# Mutations in a nanobody designed against a DUF4160 domain-containing protein

The target is a DUF4160 domain-containing protein from the Terrabacteria group.

Target sequence: MPTIAIFAGIIIRMYFLSGEHNPPHVHALYGEYAAAIAIKTRSLLDGHLPPGELGKVRRWMEAYEAELLEMWETQQFRRLPALGR

Starting nanobody, numbered sequentially along the chain: EVQLVESGGGLVQPGGSLTLSCAASGSSNNIDLMAWYRQAPGKKRELVAGIESDRKAFYMDSVKGRFTISRDNAKNSVYLQMNSLRAEDTAVYYCAAIGEDYSNYASDKFYWGQGTLVTVSS

In silico complex, binder last:
């Protein structure tokens, strides 16, 4: 299953199950923490991350919202860059 | 259920090399991501490197160019070749596997090994 970004020790993955009713979302992994975060609202759907890491994920998701929604709709996954310069 | 067993840790001088191994037991199953983490005393467990089932690998900047992750999907095993070791690499190294779990959307299921100690000391 695809890892779509890695930054600041955080792994971002995307997938969904057939018949899933959740809004478009990503999974963020940081050490022993895991969270599901909605793409459009950046709301925490389940799980936890430490606040600093959650903030980094939210800023990254804001920057790549269109690309994330495209990948969700098409199920054609690719790696997106970290927030850089 | 997946069980992970690490091996290969030990004492090494700065500039030395070690190879860590991790074998997943009971699994012809769908382990997707395998990764190495490490934890130095008093610090958080941190990601070191990971490798997807298609063997696409990634590394944290602190180890890029010095460490190489590889996997053998037939054996459900992951390896970490550690070269040019430094004192700051001293830590307990943990193997992790993230399996597919389709039961809910916080569904990534982490499996952790018991850890193997790497000490880099002059």

All structures and effects on binding are computed, so they are presumably reasonable estimates but are not measurements.

## Step 1: Asp32Ile + Lys56Leu + Tyr105Ile + Asp108Asn

Binder Asp32 (CDR1) and Asp108 (CDR3) form salt bridges with target Arg13, Lys56 (CDR2) lies against target Arg79, and Tyr105 (CDR3) contacts target Asn22, Ala36, Leu45 and Asp46. Together, the mutations are predicted to impair binding. Ile105 stays in much the same patch, but both salt bridges disappear, which may leave the target arginine poorly compensated.

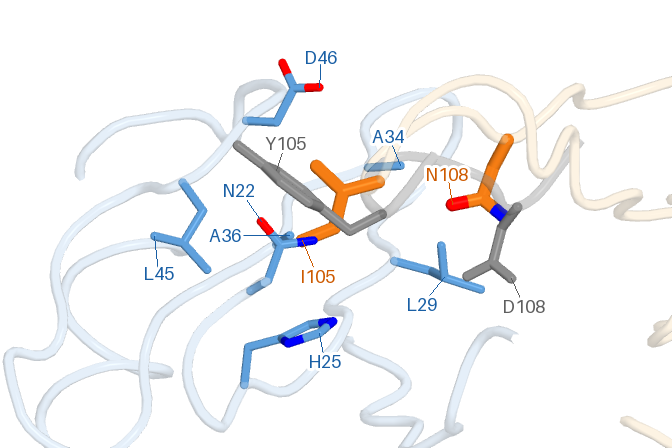
Tyr105Ile and Asp108Asn near target Asn22, Leu29 and Asp46, with old side chains gray, new ones orange and target residues blue. Throughout, dashed lines are the polar contacts of just the one model drawn; the description keeps to bonds found in a majority of the models.

## Step 2: Asp32Glu + Ala57Gly + Phe58Glu + Tyr105Asn

In CDR2, Phe58 rests on target Ile6 and Ile11 and Ala57 grazes target Arg79, while Asp32 and Tyr105 meet target Arg13 and the Asn22 patch, respectively. This set is predicted to impair binding severely. No reliable complex emerges, and placing a charge against two isoleucines is one possible cause.

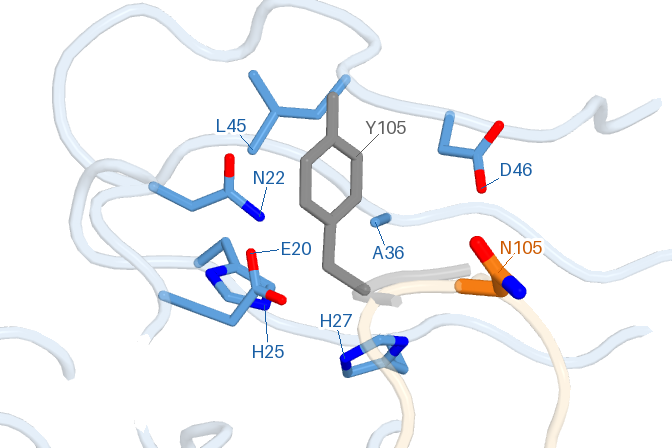
Tyr105Asn beside target Asn22, His25, His27 and Asp46.

## Step 3: Phe58Gly

This mutation removes only the binder ring that covers target Ile6 and Ile11. It is predicted to impair binding. The binding mode becomes uncertain, suggesting that the ring is a hydrophobic anchor, although glycine may also loosen the backbone.

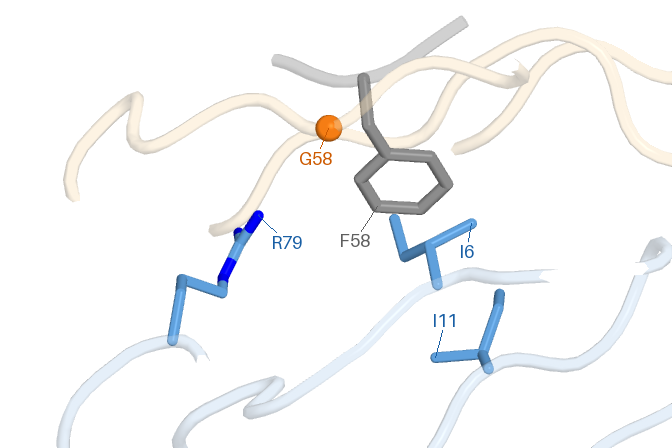
Phe58Gly with target Ile6, Ile11 and Arg79.

## Step 4: Leu33Ile + Glu52Arg + Ala57Val + Tyr105Phe

Leu33 (CDR1) contacts target Ile11 and Arg13, and Glu52 (CDR2) hydrogen-bonds to target Thr3. Mutating them along with binder Ala57 and Tyr105 is predicted to impair binding greatly. The nanobody cannot be placed with confidence. Arg52 might be repelled by target Arg13 and Arg79, but its effect is not isolated.

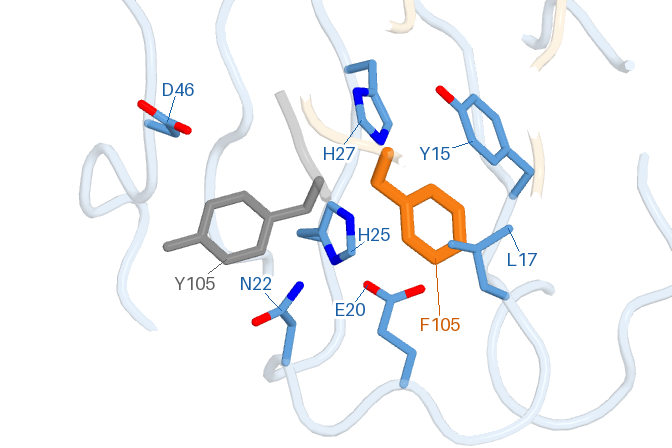
Tyr105Phe, overlaid on the parent pose, near target Asn22, His27 and Asp46.

## Step 5: Phe58Glu + Ile98Tyr + Ser103Met + Phe110Leu

Binder Phe58 covers the target isoleucines. In CDR3, Ile98 and Phe110 share target Leu29, and Ser103 has no stable partner. The combination is predicted to impair binding sharply. It yields no dependable pose, perhaps because two hydrophobic contact areas are disturbed at once.

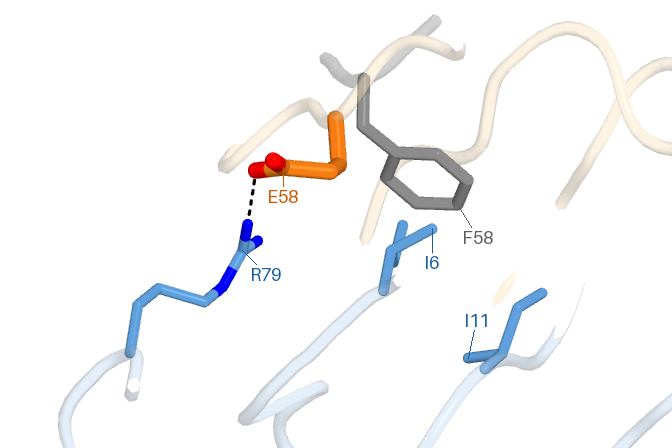
Phe58Glu with target Ile6, Ile11 and Arg79.

## Step 6: Asp32Asn + Lys56Arg + Phe58Thr + Tyr105Arg

The original residues meet target Arg13, Arg79, the isoleucine pair and the Asn22 patch, respectively. Replacing all four is predicted to impair binding strongly. The new contacts cannot be assigned, but losing the charge of Asp32 and the ring of Phe58 plausibly contributes.

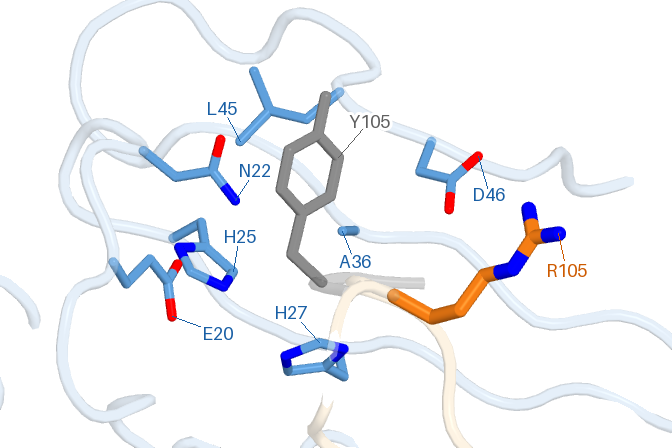
Tyr105Arg near target Glu20, Asn22, His25 and Asp46.

## Step 7: Leu33Val + Tyr102Ala + Tyr105Glu + Ser107Thr

In CDR3, Tyr102 touches target Leu17, Tyr105 reaches target Asp46 and Ser107 hydrogen-bonds to target Tyr15, while Leu33 in CDR1 lies on target Ile11. These mutations are predicted to impair binding by a wide margin. The geometry is unresolved, though smaller side chains may cost packing and Glu105 may repel target Asp46.

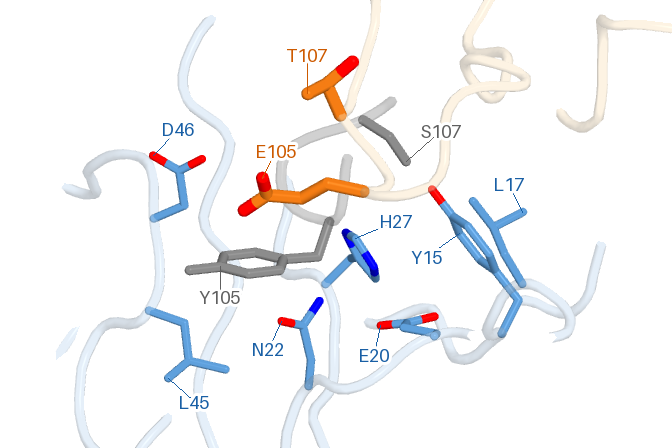
Tyr105Glu and Ser107Thr, overlaid on the parent pose, near target Tyr15, Asn22 and Asp46.

## Step 8: Ser53Asp

Ser53 in CDR2 makes no persistent contact with the target. Aspartate here is predicted to improve binding, and the variant replaces the starting design as the parent sequence. Asp53 also lacks a stable partner. Elsewhere, binder Phe110 gains target Ile11 and binder Asp108 leaves target Leu29, but these shifts do not clearly explain the gain.

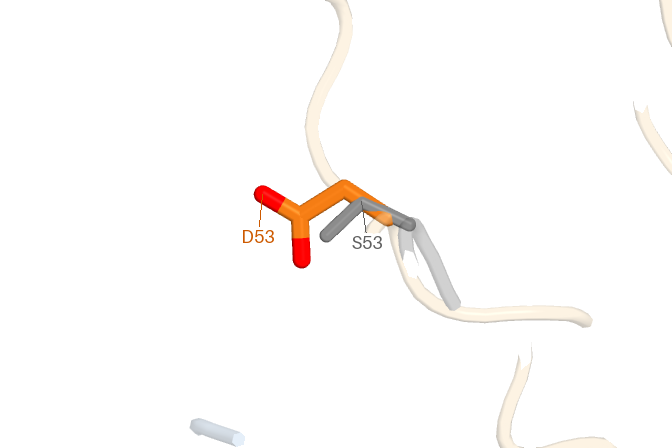
Ser53Asp, with no target residue close enough to be drawn.

## Step 9: Asp32Gly + Leu33Phe + Ile98Thr + Ser103Asp

In the new parent sequence, Asp32 pairs with target Arg13, Leu33 and Ile98 contact target Ile11 and Leu29, respectively, and Ser103 brushes target Leu17. The set is predicted to impair binding severely. Phe33 spreads over target Ile11, Arg13 and Leu29, but the other three positions have no lasting contacts. The larger ring apparently cannot offset the lost salt bridge and aliphatic packing.

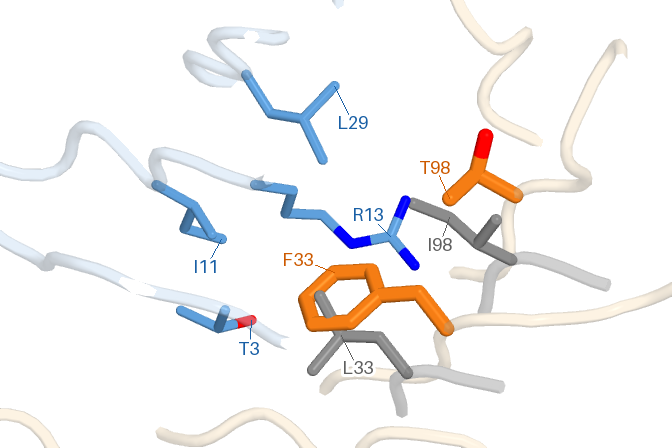
Leu33Phe and Ile98Thr with target Thr3, Ile11, Arg13 and Leu29.

## Step 10: Ala106Phe

Ala106 in CDR3 only just reaches target Asp46. Enlarging it to phenylalanine is predicted to impair binding. The ring contacts target Asn22, His25, Ala36, Leu45 and Asp46, while binder Tyr102 and Phe110 lose target Tyr15 and Ile11, respectively. Binder Tyr105 already uses much of the ring's patch, so fitting both may force a costly loop adjustment.

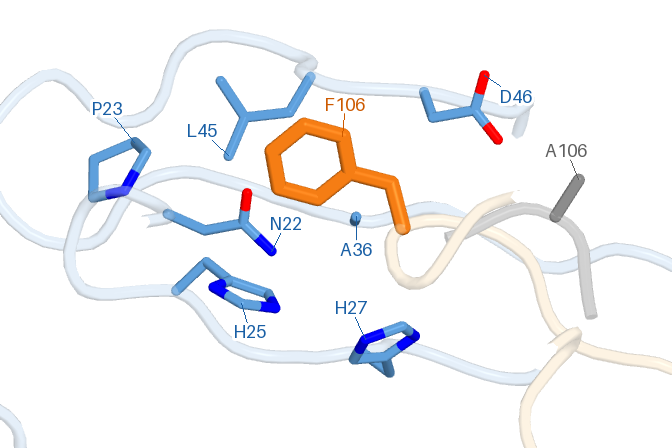
Ala106Phe, with the parent overlaid on the new pose, near target Asn22, His25, Leu45 and Asp46.

## Step 11: Asp32Tyr + Tyr105Asn + Asp108Tyr + Phe110Tyr

Asp32 pairs with target Arg13, Tyr105 hydrogen-bonds to target Asn22, Asp108 touches target Tyr15, and Phe110 covers target Ile11 and Leu29. Changing all four is predicted to impair binding greatly. Tyr108 hydrogen-bonds to target Tyr15, and Tyr110 to the target backbone at Gly31 and Tyr33. However, Tyr32 and Asn105 make only glancing contacts, and those losses may outweigh the new bonds.

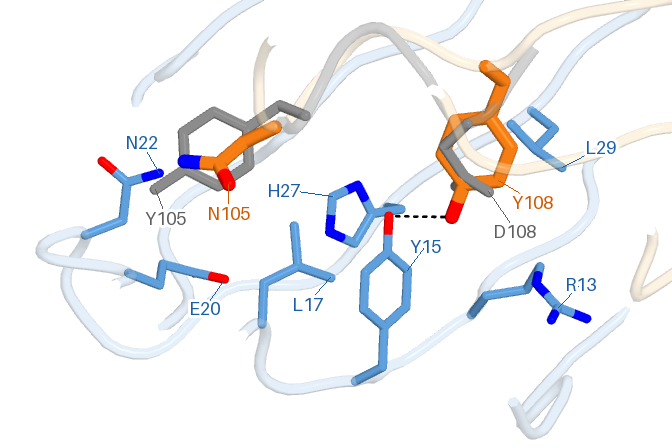
Asp108Tyr and Tyr105Asn with target Tyr15, Asn22, His27 and Leu29.

## Step 12: Glu100Leu

Glu100 in CDR3 has no consistent target contact in the parent sequence. The mutation is predicted to impair binding. Leu100 settles on target Tyr15, but binder Tyr102 loses that same partner, and contacts with target Gly9 and Ile11 also lapse. The leucine thus seems to gain packing at the expense of other residues.

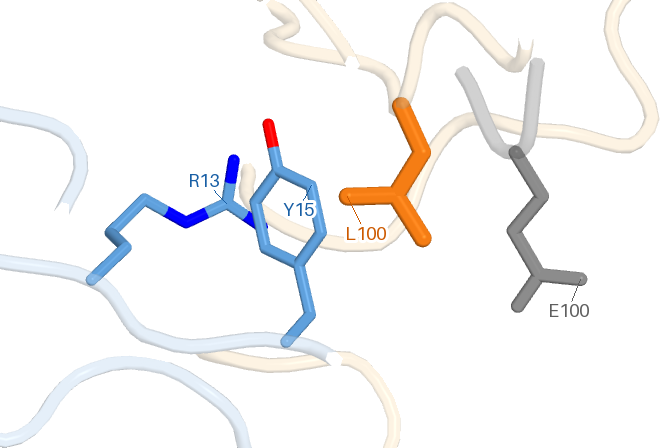
Glu100Leu, with the parent overlaid on the new pose, near target Arg13 and Tyr15.

## Step 13: Lys56Phe

Binder Lys56 lies against target Met1 and the like-charged Arg79. Phenylalanine in its place is predicted to impair binding. The ring hardly reaches Arg79, which suggests that packing by the flexible lysine is worth more than relief from charge repulsion.

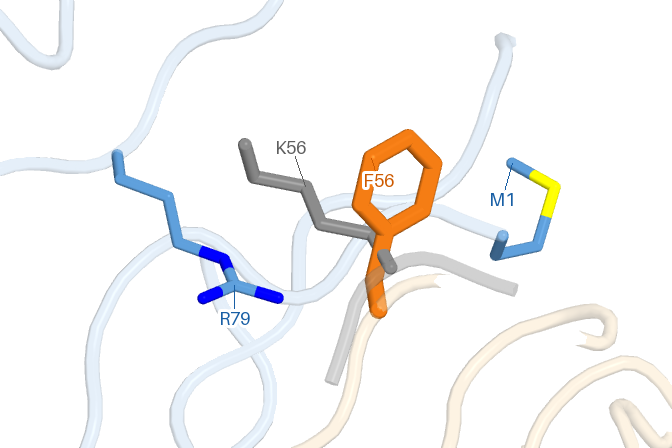
Lys56Phe with target Met1 and Arg79.

## Step 14: Glu52Asp + Glu100Leu + Ala106Phe + Ser107Arg

Binder Glu52 contacts target Met1 and Pro2 and hydrogen-bonds to Thr3. Ala106 skims target Asp46, while Glu100 and Ser107 lack stable partners. Together, the mutations are predicted to improve binding, and all four enter the parent sequence.

The shorter Asp52 keeps a hydrogen bond to target Thr3 and forms salt bridges with target Arg13 and Arg79. Arg107 pairs with target Asp46, Leu100 rests on target Tyr15, and Phe106 covers the Asn22 patch as binder Tyr105 withdraws from Asn22. Because Glu100Leu and Ala106Phe are each unfavorable alone, the new salt bridges are a plausible source of the gain. The mutations may also depend on one another, and none can be credited individually.

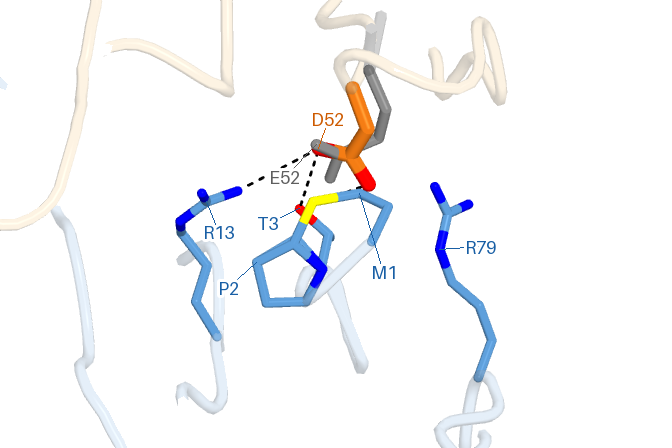
Glu52Asp with target Met1, Pro2, Thr3, Arg13 and Arg79.

## Step 15: Phe110Ile

Binder Phe110 now sits on target Leu29 and Ala34. Isoleucine is predicted to leave binding essentially unchanged, and the parent sequence is kept. Ile110 only brushes these residues and their neighbors, so close aromatic packing here appears dispensable in this background.

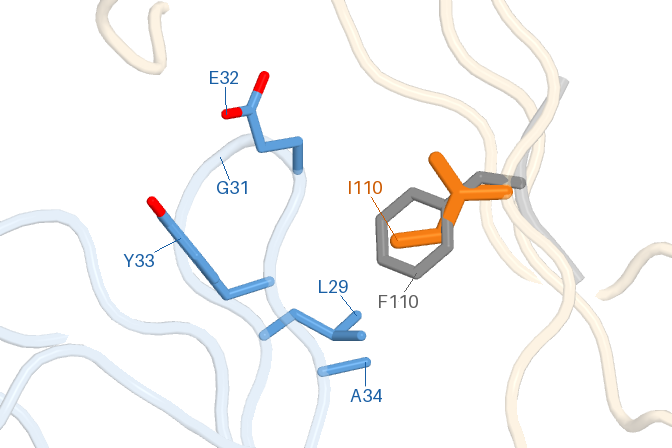
Phe110Ile near target Leu29, Gly31, Glu32, Tyr33 and Ala34.

## Step 16: Ala57Pro

Binder Ala57 makes marginal contact with target Arg79. Predicted binding is about the same with proline, which is not carried forward. The binder backbone at Lys56 and Pro57 gains hydrogen bonds to Arg79, but the contacts do not reveal why these bring no benefit.

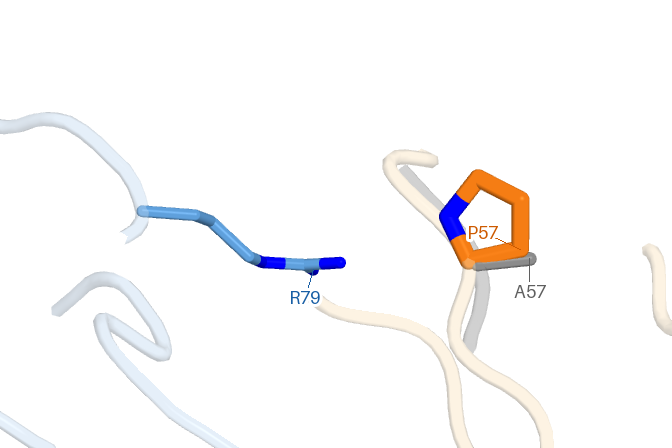
Ala57Pro beside target Arg79.

## Ser53Asp + Glu52Asp + Glu100Leu + Ala106Phe + Ser107Arg

The best design combines steps 8 and 14. It has a confidently modelled interface and is predicted to bind far better than the starting nanobody.

Final sequence: EVQLVESGGGLVQPGGSLTLSCAASGSSNNIDLMAWYRQAPGKKRELVAGIDDDRKAFYMDSVKGRFTISRDNAKNSVYLQMNSLRAEDTAVYYCAAIGLDYSNYFRDKFYWGQGTLVTVSS

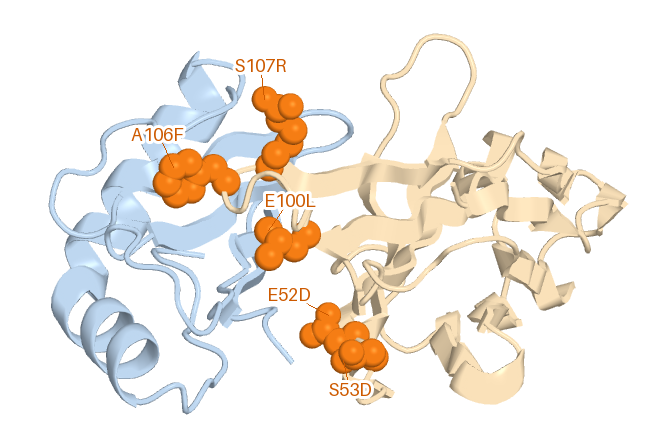
The final complex, with the target pale blue, the binder pale orange and side chains that differ from the start as orange spheres.

The predictions favor a binder that combines hydrophobic packing with complementary charges. Phe58 over target Ile6 and Ile11 is the best-supported anchor, joined by Leu33 and framework Leu47 on target Ile11 and by Ile98 on target Leu29. Position 110 accepts either phenylalanine or isoleucine. Aspartates at binder positions 32 and 52 engage target Arg13, with Asp52 also reaching Arg79, and binder Asp108 hydrogen-bonds to target His27. Asp53 helps without a steady contact.

In CDR3, Leu100 on target Tyr15, Phe106 on the Asn22 patch and Arg107 opposite target Asp46 are favored as a group with Asp52. The predictions argue against adding Leu100 or Phe106 alone, removing the Phe58 ring, or replacing Lys56 with phenylalanine. Less directly, since the evidence comes from combined mutations, they also disfavor removing or reversing the negative charges that face the target arginines, and replacing binder Tyr105.